# Nanobody side chains at the surface of a VapC toxin

The target is a bacterial VapC family toxin from a type II toxin-antitoxin system.

Target sequence: MRILLDTHIVLWALADSPRLSARAREVLTDPANDCWVSSGSVWEIVIKVALGKHHLGFPLAQLEAAIAEAGFQSLDVTMRHALAVEYVKTPHADPFDRLLLAQCEVETLRLLTTDKSLSQLHVALAC

Starting nanobody, numbered sequentially rather than by an antibody scheme: QVQLVESGGGLVQAGGTLKLSCAASGSTSNIYLMAWYRQAPGKQRELVASIRLSRLRSYADSVKGRFTISKDNAENTLYLRMNSLKPEDTAVYYCKARSRKGGSSYDYWGQGTQVTVSS

Computed backbone of the complex, before any changes:
């Protein structure tokens, strides 16, 4: 299965956080899955670190290498992805979540998320 | 480009313990996921345990609480510690590694090691 990781899942996977559920761990370690990280999530992480809302535990300059070492594929945000946000039908979702949902539609990915409001969507994998 | 060699199998009595090893050699720096599979006579090969980043682990329901997967990055060796062994754990155990190079993923398999659990 082709899976896009939401931003919290990326952070928790790289840190081996106890916040990762057993279901999330199964998805992340299932050899049948191909896991992707959006550059939109990377941008969200940069913002959270700059605002003092997250401590990464290593320099931001190493984030891309950490993602690659974990075997996650990088997904750039394209003009097509940005325009596709118009068709996302979750108006209460934050802009980063709406972008990830748009990327899932365009690229045919499933979103791994803990957000209950998103996990009701057909594209979402609840964890 | 990756070679996997399993060892540590053998005959053990029910309730016993074994530790399997899988030594990886070759182009090992690109390995991001390793796993143990097993195949019992007349059955399909099944996933037993998996590890990503030497930290994120998952297990088949049938082995949870009894088996532990781990990896030594310095020695490029995957382990499976099997406690409280049961006759139904009798199988050939295979090591798998997955690497990424140039945007493509590659799977490598070991030749297997036999585990036999007597009642």
């Amino acid at each position: 299965m082709r899976i896009l990781l939401d931003t919290h899942i990326v952070l928790w996977a790289l840190a081996d956080s106890p916040r990762l559920s057993a279901r999330a761990r199964e998805v992340l370690t299932d050899p049948a899955n191909d896991c992707w990280v959006s550059s939109g999530s990377v941008w969200e992480i940069v913002i959270k670190v700059a605002l003092g809302k997250h401590h990464l535990g290593f320099p931001l300059a190493q984030l891309e290498a950490a993602i690659a070492e974990a075997g996650f594929q990088s997904l750039d945000v394209t003009m097509r992805h940005a325009l596709a946000v118009e068709y996302v039908k979750t108006p209460h979702a934050d802009p980063f979540d709406r972008l990830l949902l748009a990327q899932c539609e365009v690229e045919t990915l499933r979103l791994l998320t803990t957000d209950k409001s998103l996990s009701q969507l057909h594209v979402a994998l609840a964890c | 480009q990756v070679q996997l060699v399993e060892s540590g199998g053998g005959l053990v009595q029910a309730g016993g313990t074994l530790k399997l090893s899988c030594a990886a050699s070759g182009s090992t720096s690109n390995i991001y996921l390793m796993a143990w599979y097993r195949q019992a006579p007349g059955k399909q090969r099944e996933l037993v345990a998996s590890i990503r980043l030497s930290r994120l682990r998952s297990y088949a329901d049938s082995v949870k609480g009894r088996f532990t997967i781990s990896k030594d990055n310095a020695e490029n060796t995957l382990y499976l510690r099997m406690n409280s062994l049961k006759p139904e754990d009798t199988a050939v155990y295979y090591c798998k590694a997955r690497s990424r190079k140039g945007g493509s993923s590659y799977d490598y398999w070991g030749q297997g090691t036999q585990v036999t659990v007597s009642s």

All structures and outcomes described here come from computation, and none has been checked by experiment.

## The loops around target G71 and T29

The first variant, Y32R in CDR1, sharply reduces predicted binding relative to the template, meaning the best design so far and here the starting nanobody. Y32 lies against target A70 and G71, whereas the arginine variant has no reliable docked structure. These small target residues offer a flat surface and no charged partner, which plausibly suits an aromatic ring better than a flexible cation.

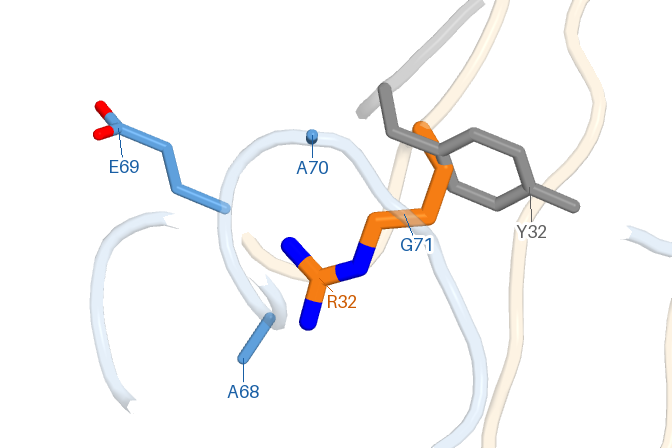
Y32R beside target A70 and G71, with the old side chain in gray, the new one in orange and target residues in blue. The close-ups each come from a single predicted structure, whose polar contacts are dashed; the text follows the consensus of the predictions, so the two can differ.

With R100E in CDR3, computed binding drops steeply. R100 forms a salt bridge with target D34, donates a hydrogen bond to the backbone of target G71 and rests against target Q73. The variant cannot be placed with confidence, but glutamate would be expected to repel the aspartate, and it has no donor for a backbone carbonyl.

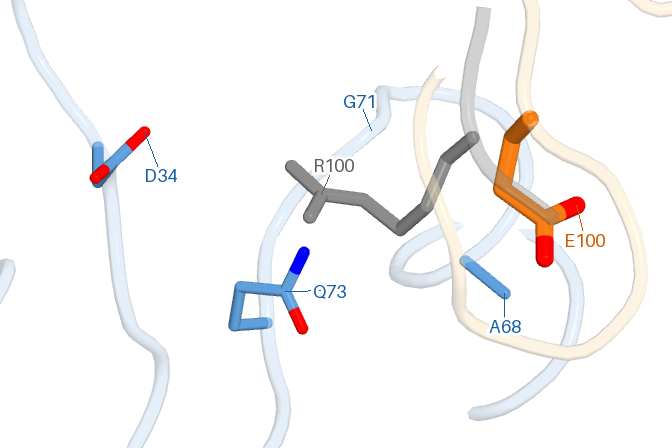
R100E with target D34, G71 and Q73.

Predicted binding is also greatly reduced by S58I in CDR2. The serine touches target E26 and hydrogen-bonds to target T29. Isoleucine contacts both and reaches target D30, but it cannot make the hydrogen bond, and binder S50 shifts its packing from target T29 to P31. Extra nonpolar bulk seems a poor substitute for a hydroxyl among these polar residues.

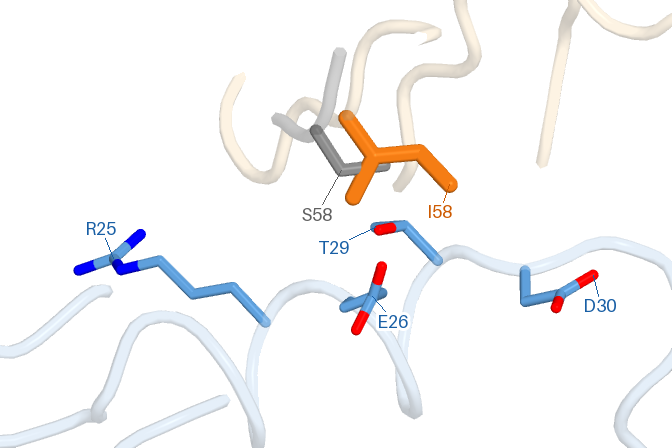
S58I among target R25, E26, T29 and D30.

L56F, in the same loop, brings computed binding far down. The leucine nestles against target A13, D16 and L28, while phenylalanine yields no dependable complex. Both are hydrophobic, so the likely difficulty is shape: a broad, rigid ring may not fit where leucine does.

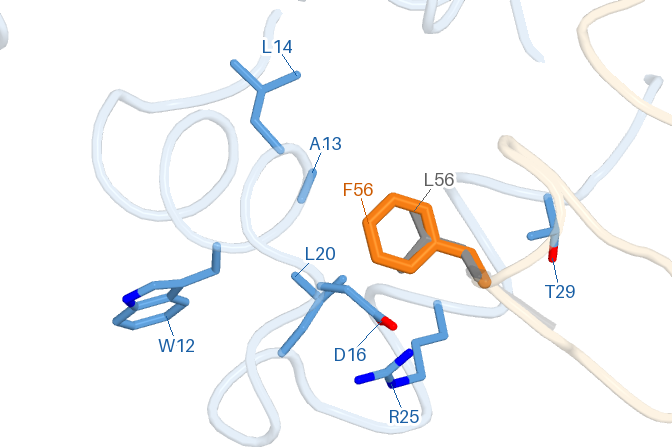
L56F near target A13, D16, L20, R25 and T29.

For R55T+L56G, predicted binding is much reduced. In the template, binder R55 lies against target D16, next to the patch covered by L56. The variant removes a positive charge near an aspartate along with the whole leucine side chain, and its docking is uncertain. Either loss could be responsible.

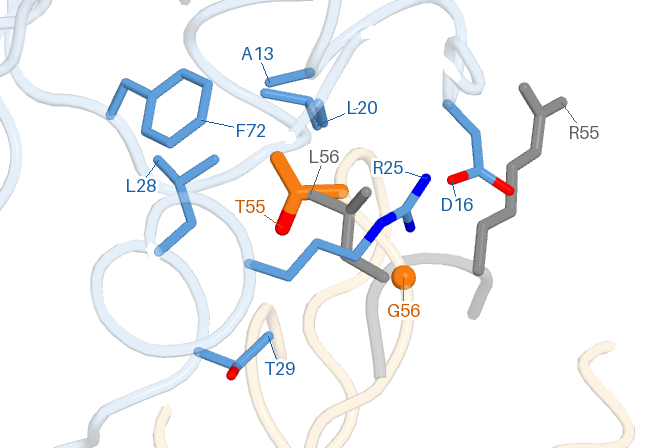
R55T+L56G laid onto the template's pose, near target A13, D16, L28 and T29.

L53I+R100Q likewise causes a large fall in computed binding. Binder L53 contacts target A70, and R100 ties CDR3 to target D34, G71 and Q73; no trustworthy arrangement emerges once both are replaced. Glutamine can donate hydrogen bonds but is shorter than arginine and uncharged. That may matter, although the branched isoleucine at position 53 could also contribute.

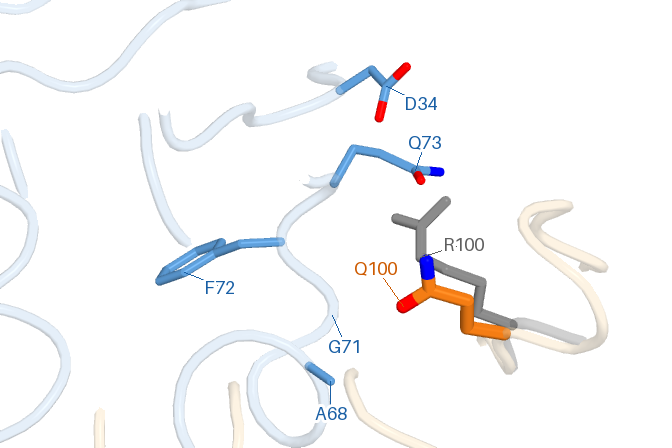
R100Q, from L53I+R100Q, with target D34, G71 and Q73.

## CDR2 and the surface around target P31

S50G+L53V improves predicted binding and becomes the template. Binder S50 touches target T29 and hydrogen-bonds to its backbone, whereas glycine only grazes it. Valine at position 53 gives up the leucine's contact with target A70 and just brushes target E69. The gains appear elsewhere: binder A35 and Y37 now meet target P31, and binder L47 reaches target D30, although the salt bridge from R100 to target D34 is lost. Removing the serine side chain may let this face of the nanobody settle closer around the proline, but this variant alone cannot separate the two replacements.

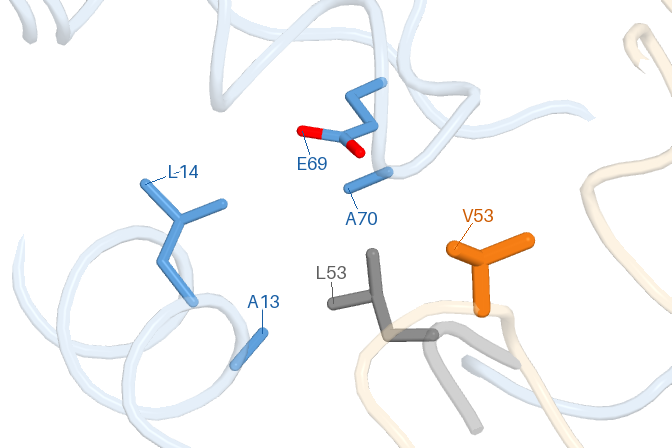
L53V, from S50G+L53V, beside target E69 and A70.

Computed binding goes down markedly with G50S+L56I. The restored serine recovers its hydrogen bond to the backbone of target T29, while the new contacts of binder A35, Y37 and L47 disappear. At position 56, leucine in this template touches target R25, L28 and T29; isoleucine loses L28 and picks up A13 and L20. Both regions change, so the pair does not reveal what isoleucine itself costs.

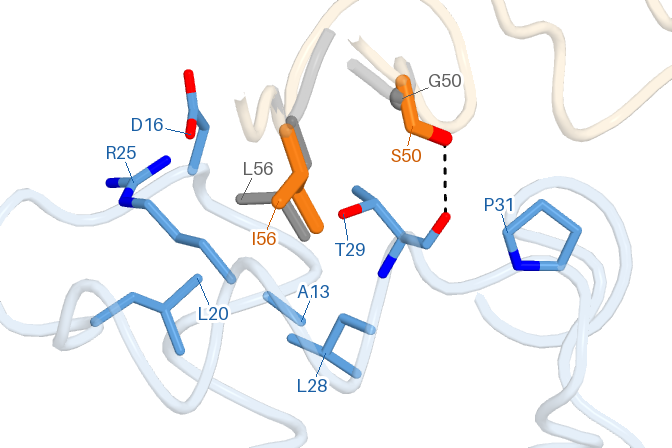
G50S+L56I with target A13, L20, R25, L28, T29 and P31.

The CDR1 replacement L33F strongly reduces predicted binding. Leucine sits against target T29 and P31, and with phenylalanine the complex is no longer confidently modelled. A larger ring may hold apart surfaces that otherwise approach closely.

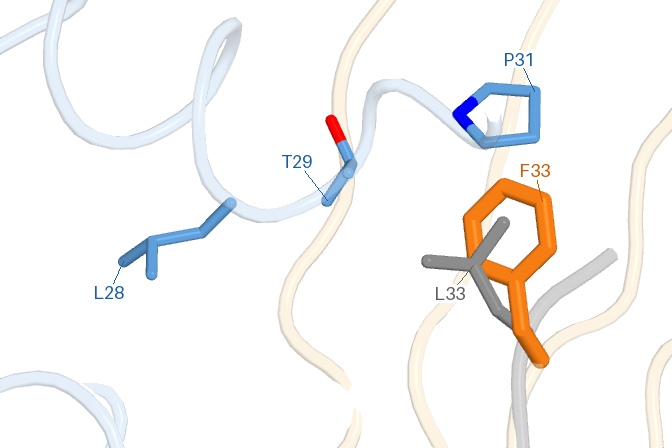
L33F facing target L28, T29 and P31.

G50S on its own lowers computed binding by a wide margin. Serine again bonds to the backbone of target T29, binder Y32 gains contact with target A70, and R100 regains its salt bridge to target D34. Against this, binder A35 loses target P31, L47 loses target D30 and S58 loses target R25. This isolated reversal shows that glycine is favored at position 50, apparently because close packing nearby is worth more than the recovered polar bonds. The serine could therefore suffice to explain the result of G50S+L56I.

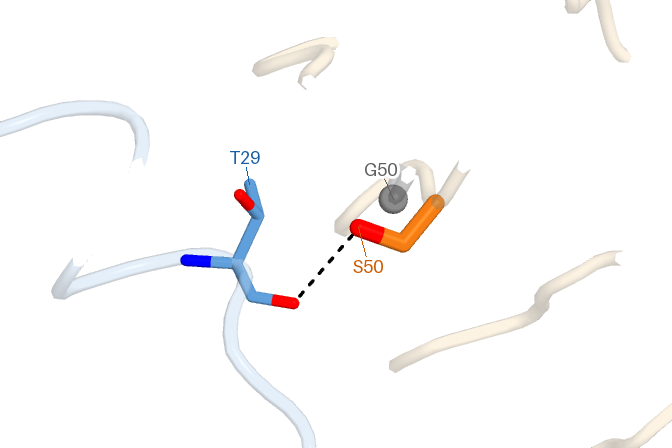
G50S next to target T29.

With A35P+V53S, predicted binding is reduced. Proline at binder position 35 keeps the alanine's contact with target P31, and S53 turns a glancing contact with target E69 into a hydrogen bond to its backbone. Binder R52 and S58 add packing against target A70 and T29, respectively. In CDR3, however, K96 leaves target P31, and R98 loses its bonds to the target N33 backbone and to D34. Proline restricts the backbone and lacks an amide hydrogen, so it may disturb the strand beside CDR3, though its effect is not isolated.

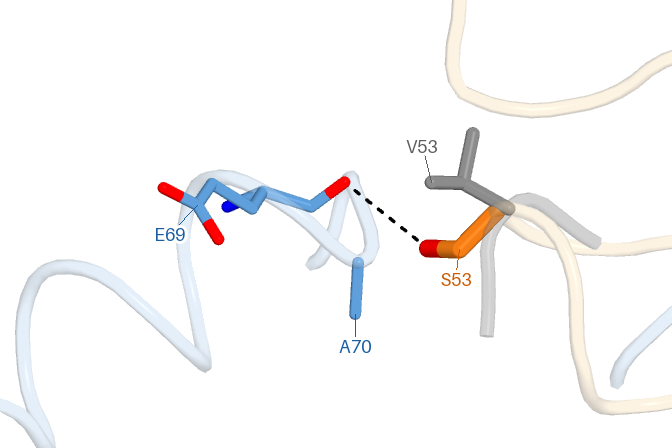
V53S, from A35P+V53S, beside target E69 and A70.

For V53S+R57K, computed binding goes up, and both replacements pass into the template. S53 makes the same hydrogen bond to the backbone of target E69. Lysine at position 57, like the arginine before it, only skims target R25 and T29. The serine bond is the more visible explanation, and its presence here casts suspicion on proline in the preceding variant, but a contribution from lysine cannot be excluded.

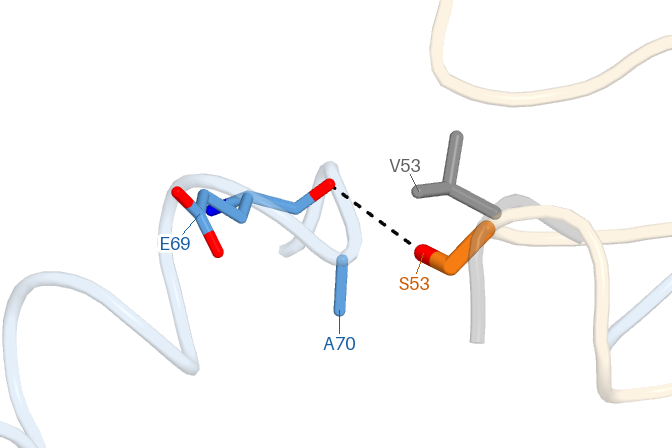
V53S, from V53S+R57K, with target E69 and A70.

A35L+R52H reduces predicted binding. Binder R52 hydrogen-bonds to the backbones of target L28 and A70 and lies against target F72. The shorter histidine keeps A70 and F72 but loses the bond to L28. Leucine at position 35 still touches target P31, yet binder Y37 no longer does, and L47 loses both D30 and P31. New contacts from binder S54 to the target A13 backbone, and from L56 to target A13 and D16, do not compensate. Lost reach at position 52 and crowding at position 35 are both plausible causes.

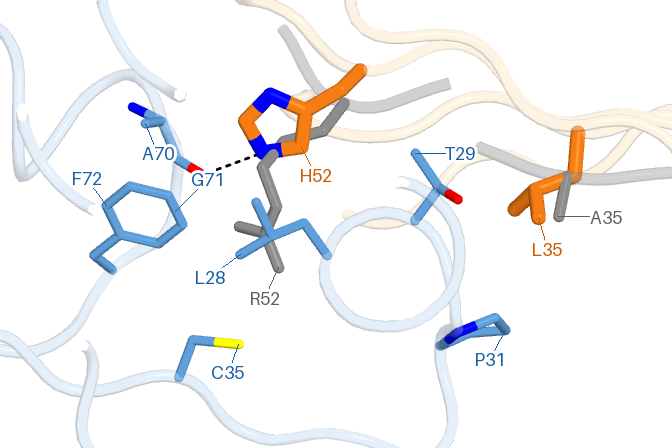
A35L+R52H with target L28, P31, A70 and F72.

## CDR3 and CDR1 near target P31 and D34

Predicted binding is improved by R98L, which is carried forward. In the template, R98 hydrogen-bonds to the backbones of target P31 and N33 and forms a salt bridge with target D34. Leucine gives up all of these and simply rests on P31. The contacts alone do not explain the gain. One possibility is that exposed polar bonds barely repay the cost of desolvating and ordering an arginine, while leucine covers the nonpolar proline ring more cheaply.

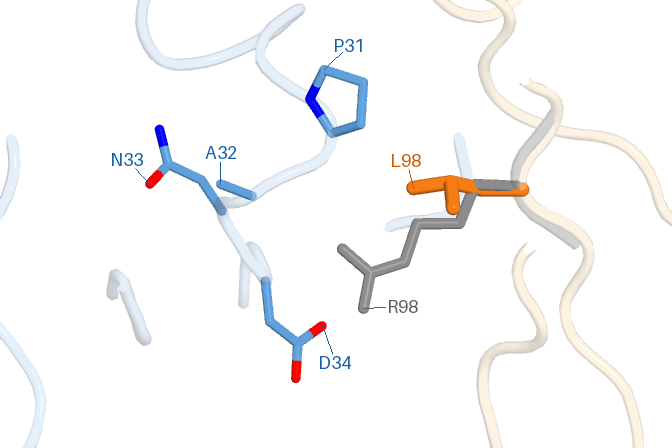
R98L beside target P31, N33 and D34.

L33Y sends computed binding sharply down. Tyrosine retains the leucine's contacts with target T29 and P31 and adds a hydrogen bond to the T29 backbone, while binder S58 gains packing on T29. However, binder A35 and Y37 part from target P31, and L47 from target D30, the same losses seen with G50S+L56I. Together with L33F, this suggests that an aromatic ring at position 33 obstructs the close fit around the proline.

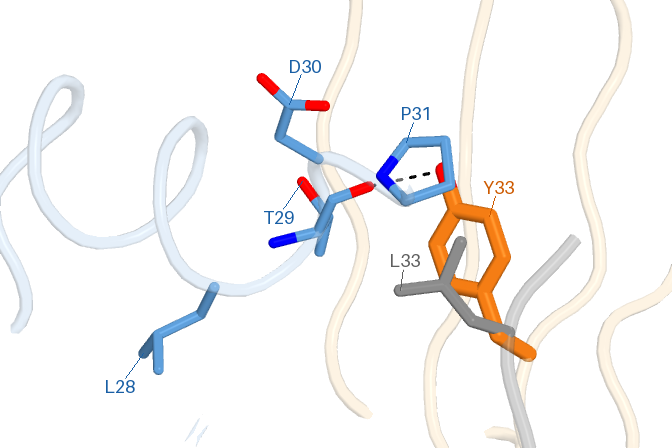
L33Y against target T29, D30 and P31.

Under Y32L+K96T, predicted binding is severely reduced. Leucine at position 32 keeps target G71 but loses A70, and threonine at position 96 touches target P31 as lysine does. Binder Y37 and L47 come away from P31. Instead, Y37 hydrogen-bonds to target D30, L33 contacts D30, and binder S105 bonds to target D34; binder D61 also moves away from the like charge of target E26. These seemingly helpful changes do not offset the loss, which may reflect poorer coverage of target A70 and P31. Neither replacement is tested alone.

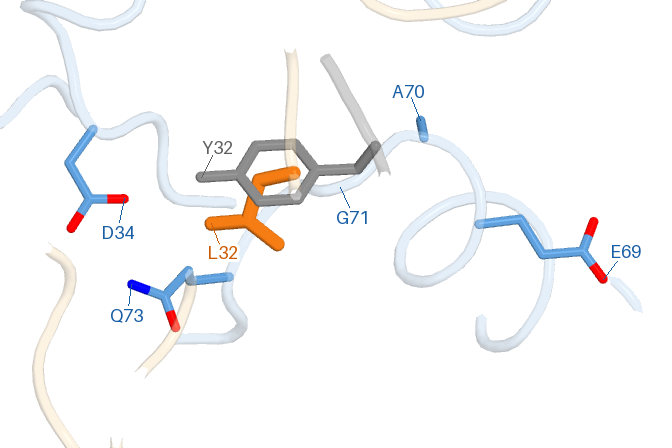
Y32L, from Y32L+K96T, near target E69, A70 and G71.

Computed binding falls heavily with L33Y+R100S, for which no convincing docked structure is obtained. The variant puts a ring where binder L33 meets target T29 and P31, and removes the arginine that engages target D34, G71 and Q73. Serine is probably too short to span that site, but L33Y is already very damaging alone, so the pair says little about position 100.

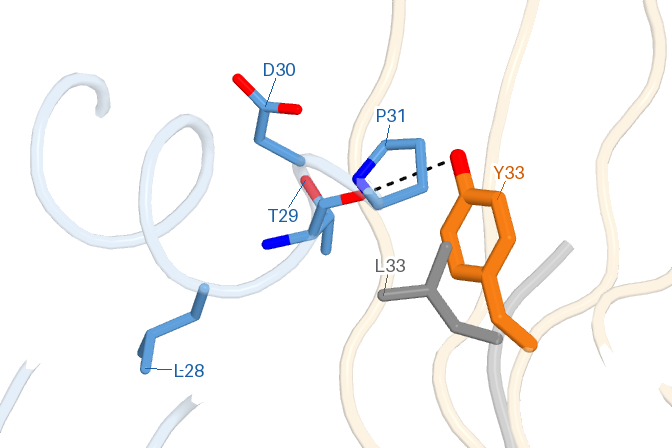
L33Y, from L33Y+R100S, near target T29, D30 and P31.

## What the target asks of a binder

The best design overall is the template carrying S50G+L53S+R57K+R98L. Its predicted binding is greatly improved over the starting nanobody, and its interface is modelled with confidence.

Final sequence: QVQLVESGGGLVQAGGTLKLSCAASGSTSNIYLMAWYRQAPGKQRELVAGIRSSRLKSYADSVKGRFTISKDNAENTLYLRMNSLKPEDTAVYYCKALSRKGGSSYDYWGQGTQVTVSS

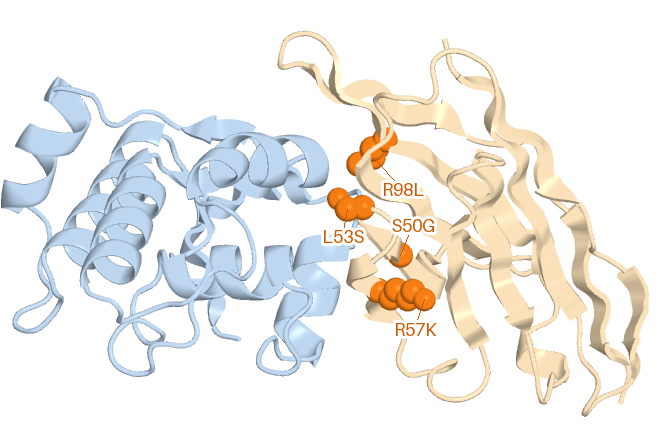
The final complex, with the target in pale blue, the nanobody in pale orange and side chains that differ from the start as orange spheres.

The predictions favor a close, largely nonpolar fit around target P31, supplied by binder L33, A35, Y37, L47, K96 and L98. Glycine at position 50 appears to make room for this fit, and leucine is preferred to arginine at position 98. Aromatic rings at position 33 and serine at position 50 are disfavored, even when they add a hydrogen bond. Alanine remains the safer choice at position 35, although proline and leucine appear only in paired replacements.

Around this center, the predictions favor keeping the aromatic Y32 over target A70 and G71, and leucine rather than a bulky ring at position 56, against target L20, R25, L28 and T29. The polar positions call for suitable reach and chemistry: R52 for the target L28 and A70 backbones, a small hydroxyl at position 58 for target T29, and R100, rather than an acid, for target D34 and G71. Binder R55 and K64 lie beside the acidic target D16 and E26, though neither is varied alone. S53 and K57 are supported only as a pair, and the S53 hydrogen bond is not among the final model's main contacts. Above all, the predictions argue against gaining a polar bond at the expense of the packing around target P31.